User: The target is a YggL family protein from Uliginosibacterium sp., possibly just one domain of it, and the binder is a nanobody.

Target sequence: METTKVSRNRVRRLNTRQRKKLYLGEFQELLFELRVEFRTPLEAGAYYQVWDPLILFIEARGLAVAGLGGRFPLAATDGLIFAANRGSPTDADRAAVLAWLEARPEVLSVAAGEFTDAWHGEGGL

Starting nanobody: QVQLVESGGGLVQAGGSLRLSCAASGFTSGIFKMAWYRQAPGKEREWVAAIKILNGRTKYADSVKGRFTISRDNAKNTVYLQMNSLKPEDTAVYYCYVRDGGSYWGQGTQVTVSA

A model of the two together, with the target as the first chain:
């Protein structure tokens, strides 16, 4: 079975234009998954009071978010954090998002996943 | 309720064109990426094309680059796959894929390219 990843040896042979078009090497784009659990299930109004400031915080770091919704009342949710334009979140970005969410009185727990490829990994292919 | 509605498949002669559509609804927040995959009989499902919804950036499998174009209509939460210069090797069931924090698959639409 063909893996969805391009081998490191092939990546080394590609020129800069090829790597950019394929989102490989220095142009690789990463994301991390985020899971949030709330102390009590949130209705839509209470959820958006957490969500709206979170979005402002994320966007201020040059990042974007997908997911983090679901069926109300919402006890837990999942999402993705990624760079708004070309690029990837950093370790500092992931730590900052976790700390921000851990500081919310509504949040019971938050966990971030490892960085994964936005294009070539299992979520990408 | 999350729903993916695929359309546009069919039978076409080699060299012809088809346009697939995938309308996504029921997502409570932003979509990260929409993509097309395909699966020919007896083969593994393979990725064809993808588009990141926020910035419109695209990526294509080598086998379709230059012939297929993925595009989006943000107002309708819909992506399209314009398939030109079709070959018998493009015959497959084509699946829409959406990622938002979870992963969602459509039921597929058949594309058959006759020699």
């Amino acid at each position: 079975m063909e893996t969805t990843k391009v081998s490191r040896n092939r990546v080394r042979r590609l020129n800069t234009r090829q790597r950019k078009k394929l989102y490989l090497g220095e142009f690789q784009e990463l994301l991390f998954e985020l899971r949030v659990e709330f102390r009590t299930p949130l209705e839509a109004g209470a959820y958006y009071q957490v969500w709206d400031p979170l979005i402002l915080f994320i966007e201020a770091r040059g990042l974007a978010v997908a997911g983090l919704g679901g069926r109300f009342p919402l006890a837990a949710t999942d999402g993705l954090i990624f760079a708004a334009n070309r690029g990837s979140p950093t370790d500092a970005d992931r730590a900052a998002v976790l700390a921000w969410l851990e500081a919310r009185p509504e949040v019971l727990s938050v966990a971030a996943g490892e960085f994964t490829d936005a294009w070539h990994g299992e979520g990408g292919l | 309720q999350v729903q993916l509605v695929e359309s546009g498949g069919g039978l076409v002669q080699a060299g012809g064109s088809l346009r697939l559509s995938c309308a996504a609804s029921g997502f409570t927040s932003g979509i990260f990426k929409m993509a097309w995959y395909r699966q020919a009989p007896g083969k593994e499902r393979e990725w064809v094309a993808a588009i990141k919804i926020l910035n419109g950036r695209t990526k294509y499998a080598d086998s379709v680059k230059g012939r297929f174009t993925i595009s989006r209509d943000n107002a309708k939460n819909t992506v399209y796959l314009q398939m030109n210069s079709l070959k018998p090797e493009d015959t497959a069931v084509y699946y829409c894929y959406v990622r938002d924090g979870g992963s969602y698959w459509g039921q597929g639409t058949q594309v058959t390219v006759s020699a």

Where do they meet?

Reply: The nanobody covers a strand surface that includes target E33, L80 and F82, along with neighboring loops and the tail from A118 onward. All three of its CDR loops take part, as does some framework. Numbering is sequential along each chain, with no antibody scheme. The structures are computed, and every binding outcome is judged from those modelled interfaces, not from measurement.

User: Trial 1 is Y97→K in the binder's CDR3. What happens?

Reply: Y97 hydrogen-bonds to the backbone of target G123. With lysine, predicted affinity is lower, and no reliable binding pose emerges. Losing that bond may matter in this sequence, though there is no trustworthy structure to confirm it.

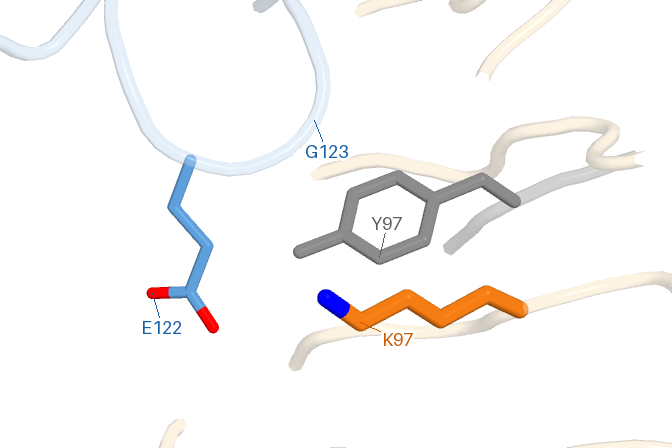
Y97→K beside target E122 and G123, with the old side chain gray, the new one orange and target residues blue. In every panel, a dashed line is a polar contact in that particular model; some don't hold up in repeat predictions, and the text doesn't count them.

User: What about K33→N in CDR1 for trial 2?

Reply: Binder K33 donates hydrogen bonds to the backbone of target A118 and G123. The variant is predicted to bind worse, and its placement on the target is uncertain. Asparagine is shorter and uncharged, so it probably cannot hold the tail as lysine does.

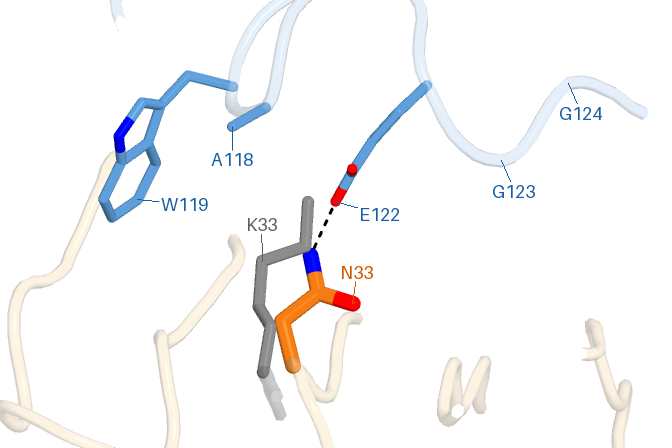
K33→N with target A118, W119, E122, G123 and G124.

User: Trial 3 makes R57→H in CDR2. What does the arginine do?

Reply: It forms a salt bridge with target E29 and rests against W119 and R86, which puts it near another positive charge. Predicted affinity is higher with histidine, and this becomes the parent sequence, the best design so far and the base for further substitutions.

H57 keeps only the W119 contact, and binder D100 comes away from target G67. Relief from repulsion by R86 plausibly outweighs the lost salt bridge, especially since binder K52 still pairs with E29.

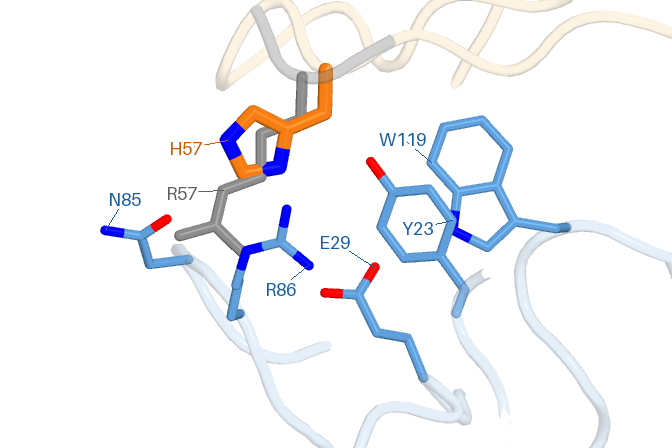
R57→H with target Y23, E29, N85, R86 and W119.

User: And K52→L, in trial 4?

Reply: Besides pairing with target E29, this CDR2 lysine lies against W119. Leucine is predicted to bind far worse. It still touches W119, and binder H57 takes over from K59 against target Y23, but the salt bridge is gone. Leaving E29 without its positive partner is the likely cost.

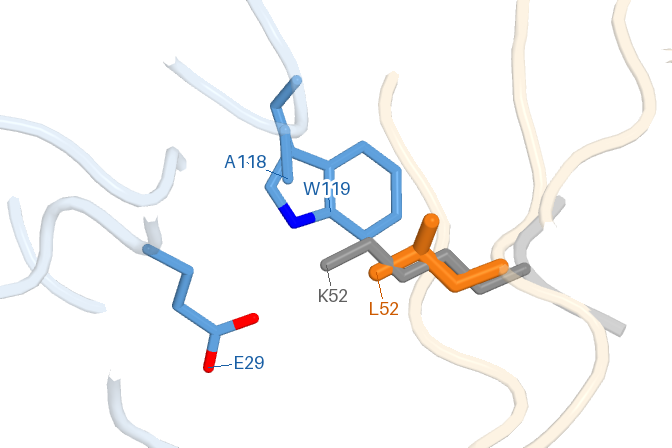
K52→L with target E29, A118 and W119.

User: Trial 5 is A50→H, also in CDR2. How does it fare?

Reply: The methyl group of binder A50 sits against target W119. Predicted affinity is much lower with histidine, and the complex has no dependable pose. A ring probably needs more room than the tryptophan leaves.

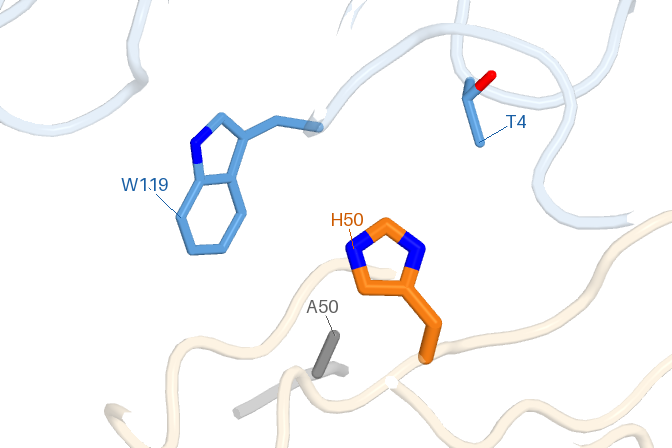
A50→H with target T4 and W119.

User: What does R99→H do in trial 6?

Reply: R99, in CDR3, makes a salt bridge with target E33 while lying against L80. The histidine variant is predicted to bind much worse and cannot be placed with confidence. Histidine is shorter and mostly neutral, so it likely fails to pair with E33. Unlike R57, this arginine shows no nearby like charge whose repulsion could be relieved.

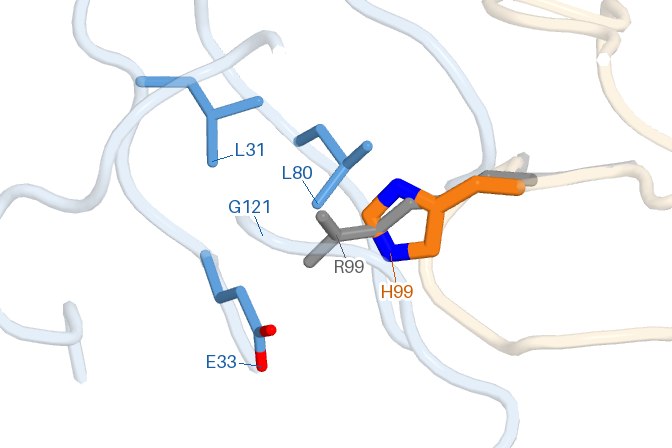
R99→H laid onto the parent's pose, with target L31, E33, L80 and G121.

User: Trial 7 changes F32→W in CDR1. What surrounds that position?

Reply: Binder F32 nestles in a hydrophobic patch made of target L31, L80, F82 and A118. With tryptophan, predicted affinity is far lower, and no credible pose remains. The larger ring system may not fit the space.

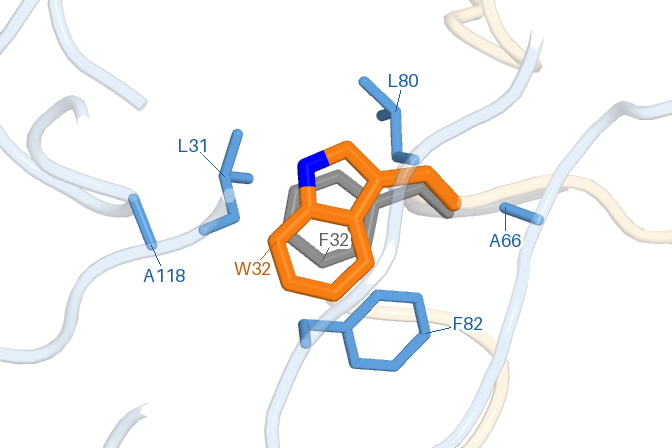
F32→W with target L31, A66, L80, F82 and A118.

User: And F32→A in trial 8?

Reply: This removes the phenyl ring from the same patch. It too is predicted to bind far worse, again without a reliable pose. Alanine presumably leaves the patch unfilled. Together, the two substitutions suggest a site that is closely matched to phenylalanine's size and shape.

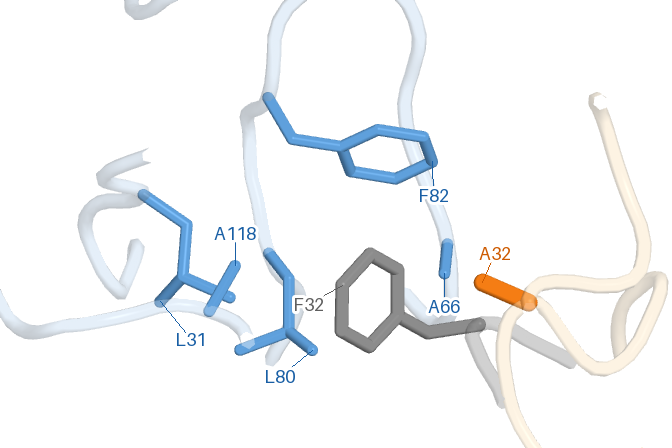
F32→A laid onto the parent's pose, with target L31, A66, L80, F82 and A118.

User: Trial 9 is K33→L. What is the lysine touching in this parent?

Reply: It hydrogen-bonds to the backbone of target A118 and forms a salt bridge with E122. Leucine gives lower predicted affinity.

L33 leans on target W119 instead. Elsewhere, binder S29 gains a bond to the target's G69 backbone and R99 reaches L31, while Y97 loses its bond to G123. Since neither asparagine nor leucine matches lysine, the tail seems to favor a long, positively charged donor here.

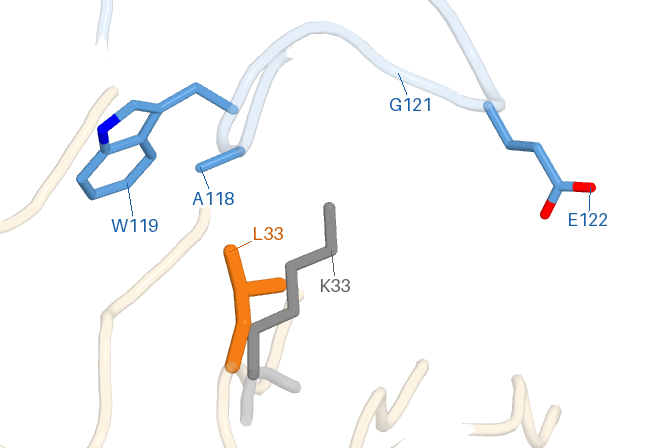
K33→L with target A118, W119, G121 and E122.

User: What comes of Y97→P in trial 10?

Reply: In this parent, binder Y97 both touches target G123 and bonds to its backbone. The proline variant is predicted to bind much worse, with no convincing pose. Proline cannot make that bond, and its missing backbone NH may also disturb the strand leading into CDR3.

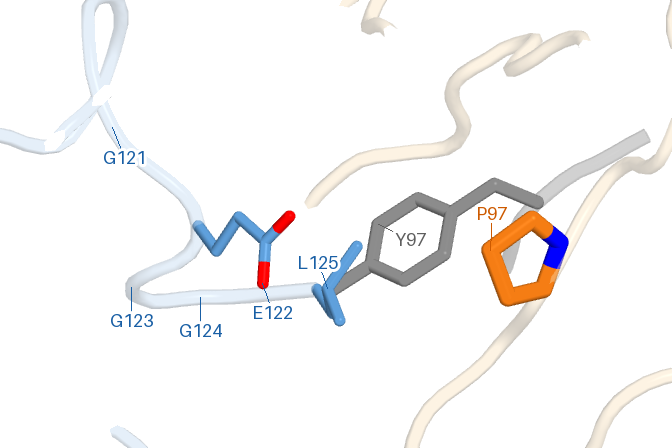
Y97→P with target G121, E122, G123, G124 and L125.

User: Trial 11 is G101→F in CDR3. Does the glycine contact anything?

Reply: It only grazes target D78, G79 and L80. Predicted affinity is far lower with phenylalanine, and the binding geometry is unresolved. The gap beside that strand is probably too narrow for a bulky ring.

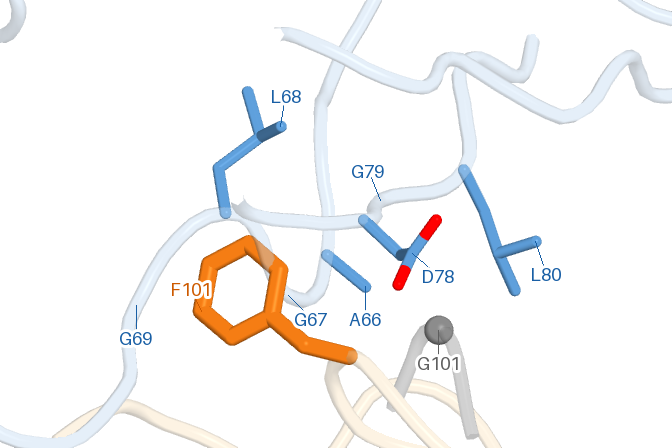
G101→F laid onto the parent's pose, with target A66, G67, L68, G69, D78, G79 and L80.

User: How about K52→R for trial 12?

Reply: This is the lysine that pairs with target E29 and lies on W119. Arginine is predicted to bind worse, though by less than leucine.

R52 keeps both interactions. Binder Y37 also gains a bond to the target's G123 backbone, H57 meets Y23, and D100 returns to G67, so the contacts do not explain the decline. The smaller penalty does fit the idea that positive charge matters here.

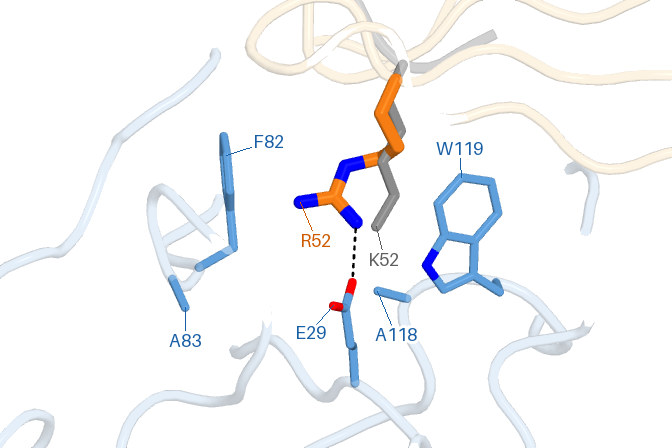
K52→R with target E29, F82, A83, A118 and W119.

User: Trial 13 makes I31→A in CDR1. What follows?

Reply: Binder I31 just brushes target A66. The alanine version has lower predicted affinity. It brushes A66 too, but binder A50 loses contact with target W119. Isoleucine may help shape the loop that carries F32 and K33, although the contacts offer little direct explanation.

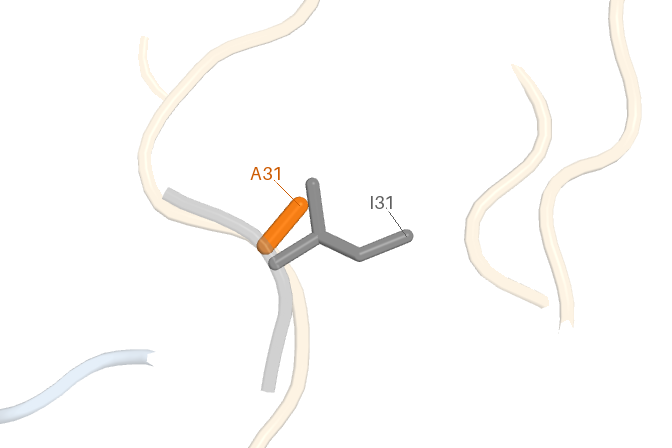
I31→A, with no target residue near enough to be drawn.

User: What about G101→S in trial 14?

Reply: The glycine, as before, makes only glancing contact with target D78, G79 and L80. Serine is predicted to bind better, so it joins H57 in the parent sequence.

S101 hydrogen-bonds to the backbone of D78 and fits against D78 and G79. A small polar side chain seems to use a space that cannot take phenylalanine.

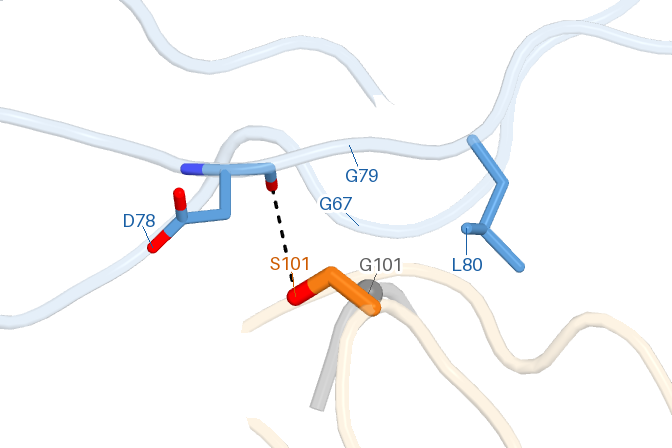
G101→S with target G67, D78, G79 and L80.

User: Trial 15 is G30→S in CDR1. What does that glycine contribute?

Reply: Its backbone hydrogen-bonds to the backbone of target G67. With serine, predicted affinity is higher, and the substitution is carried forward.

S30 keeps the original bond and adds a side-chain bond to the G67 backbone. Nearby, binder T28 gains a backbone-to-backbone bond with target G70, and S29 settles against G69. The hydroxyl likely helps fasten CDR1 along this glycine-rich stretch, where backbone groups are easy to reach.

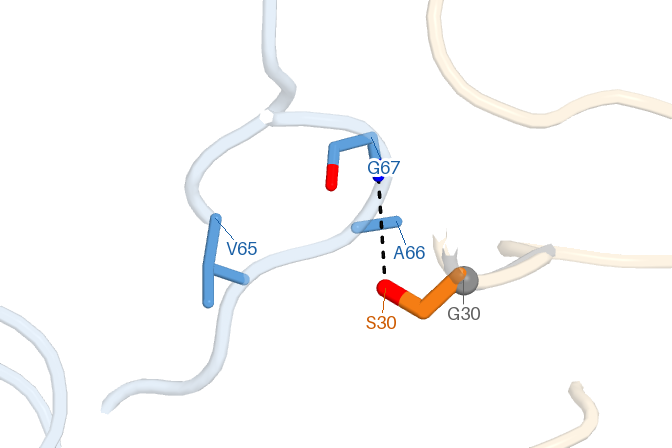
G30→S with target V65, A66 and G67.

User: Trial 16 is Y97→K, now on the parent with H57, S101 and S30. What happens?

Reply: Here binder Y97 no longer bonds to target G123 and only skims E122. This time lysine is predicted to bind better, and it is kept.

K97 itself hardly touches E122, and the changes lie elsewhere. Binder K33 regains a salt bridge with E122, which had lapsed in this parent, while Y37 bonds to the target's G121 backbone and S30 to that of V65. The recent T28 and S29 gains disappear, as does the contact of H57 with W119.

Added positive charge may help the tail settle around E122. The contrast with trial 1 may arise because tyrosine now has no hydrogen bond to give up, but which earlier substitution makes the difference is unclear.

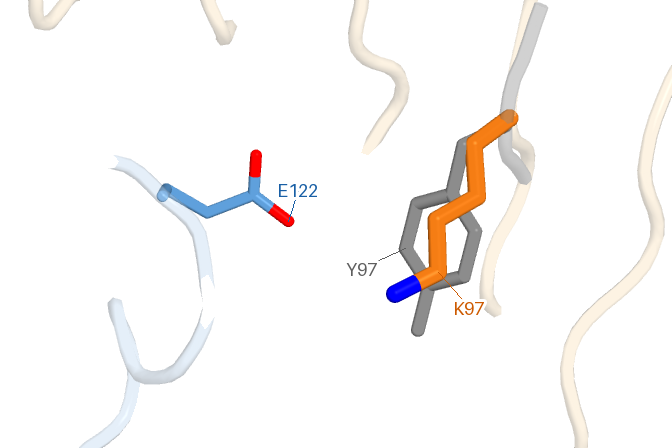
Y97→K with target E122.

User: Which design is best overall?

Reply: The one from trial 16, which carries G30→S, R57→H, Y97→K and G101→S. Its predicted affinity is far higher than that of the starting nanobody, and its interface is modelled with confidence.

Final sequence: QVQLVESGGGLVQAGGSLRLSCAASGFTSSIFKMAWYRQAPGKEREWVAAIKILNGHTKYADSVKGRFTISRDNAKNTVYLQMNSLKPEDTAVYYCKVRDSGSYWGQGTQVTVSA

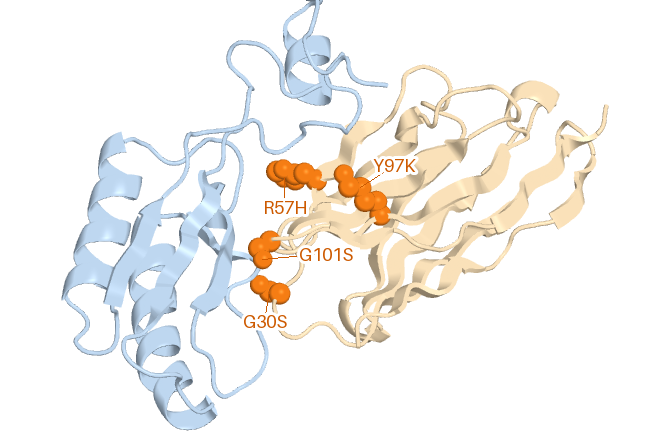
The whole final complex, with the target pale blue, the binder pale orange and side chains that differ from the start as orange spheres.

User: So what does this target want from a binder?

Reply: The predictions favor phenylalanine at binder position 32, filling the patch around target L31, L80 and F82. Around it they favor positive residues matched to the target's glutamates: K33 with E122, K52 with E29 and R99 with E33. Position 50 does best staying small against target W119, and serines at 30 and 101 supply hydrogen bonds to exposed target backbone.

Histidine is preferred to arginine at 57, near target R86, and isoleucine to alanine at 31. Lysine at 97 is favored only in the later background. Binder K59 against target L22, Y23 and W119, and D62 paired with R10, also contribute to the modelled interface, though no trial varies them.

The predictions argue against bulky rings at 50 or 101, tryptophan or alanine at 32, proline at 97, and removing the charge at 33, 52 or 99. Even arginine is a poorer fit than lysine at 52.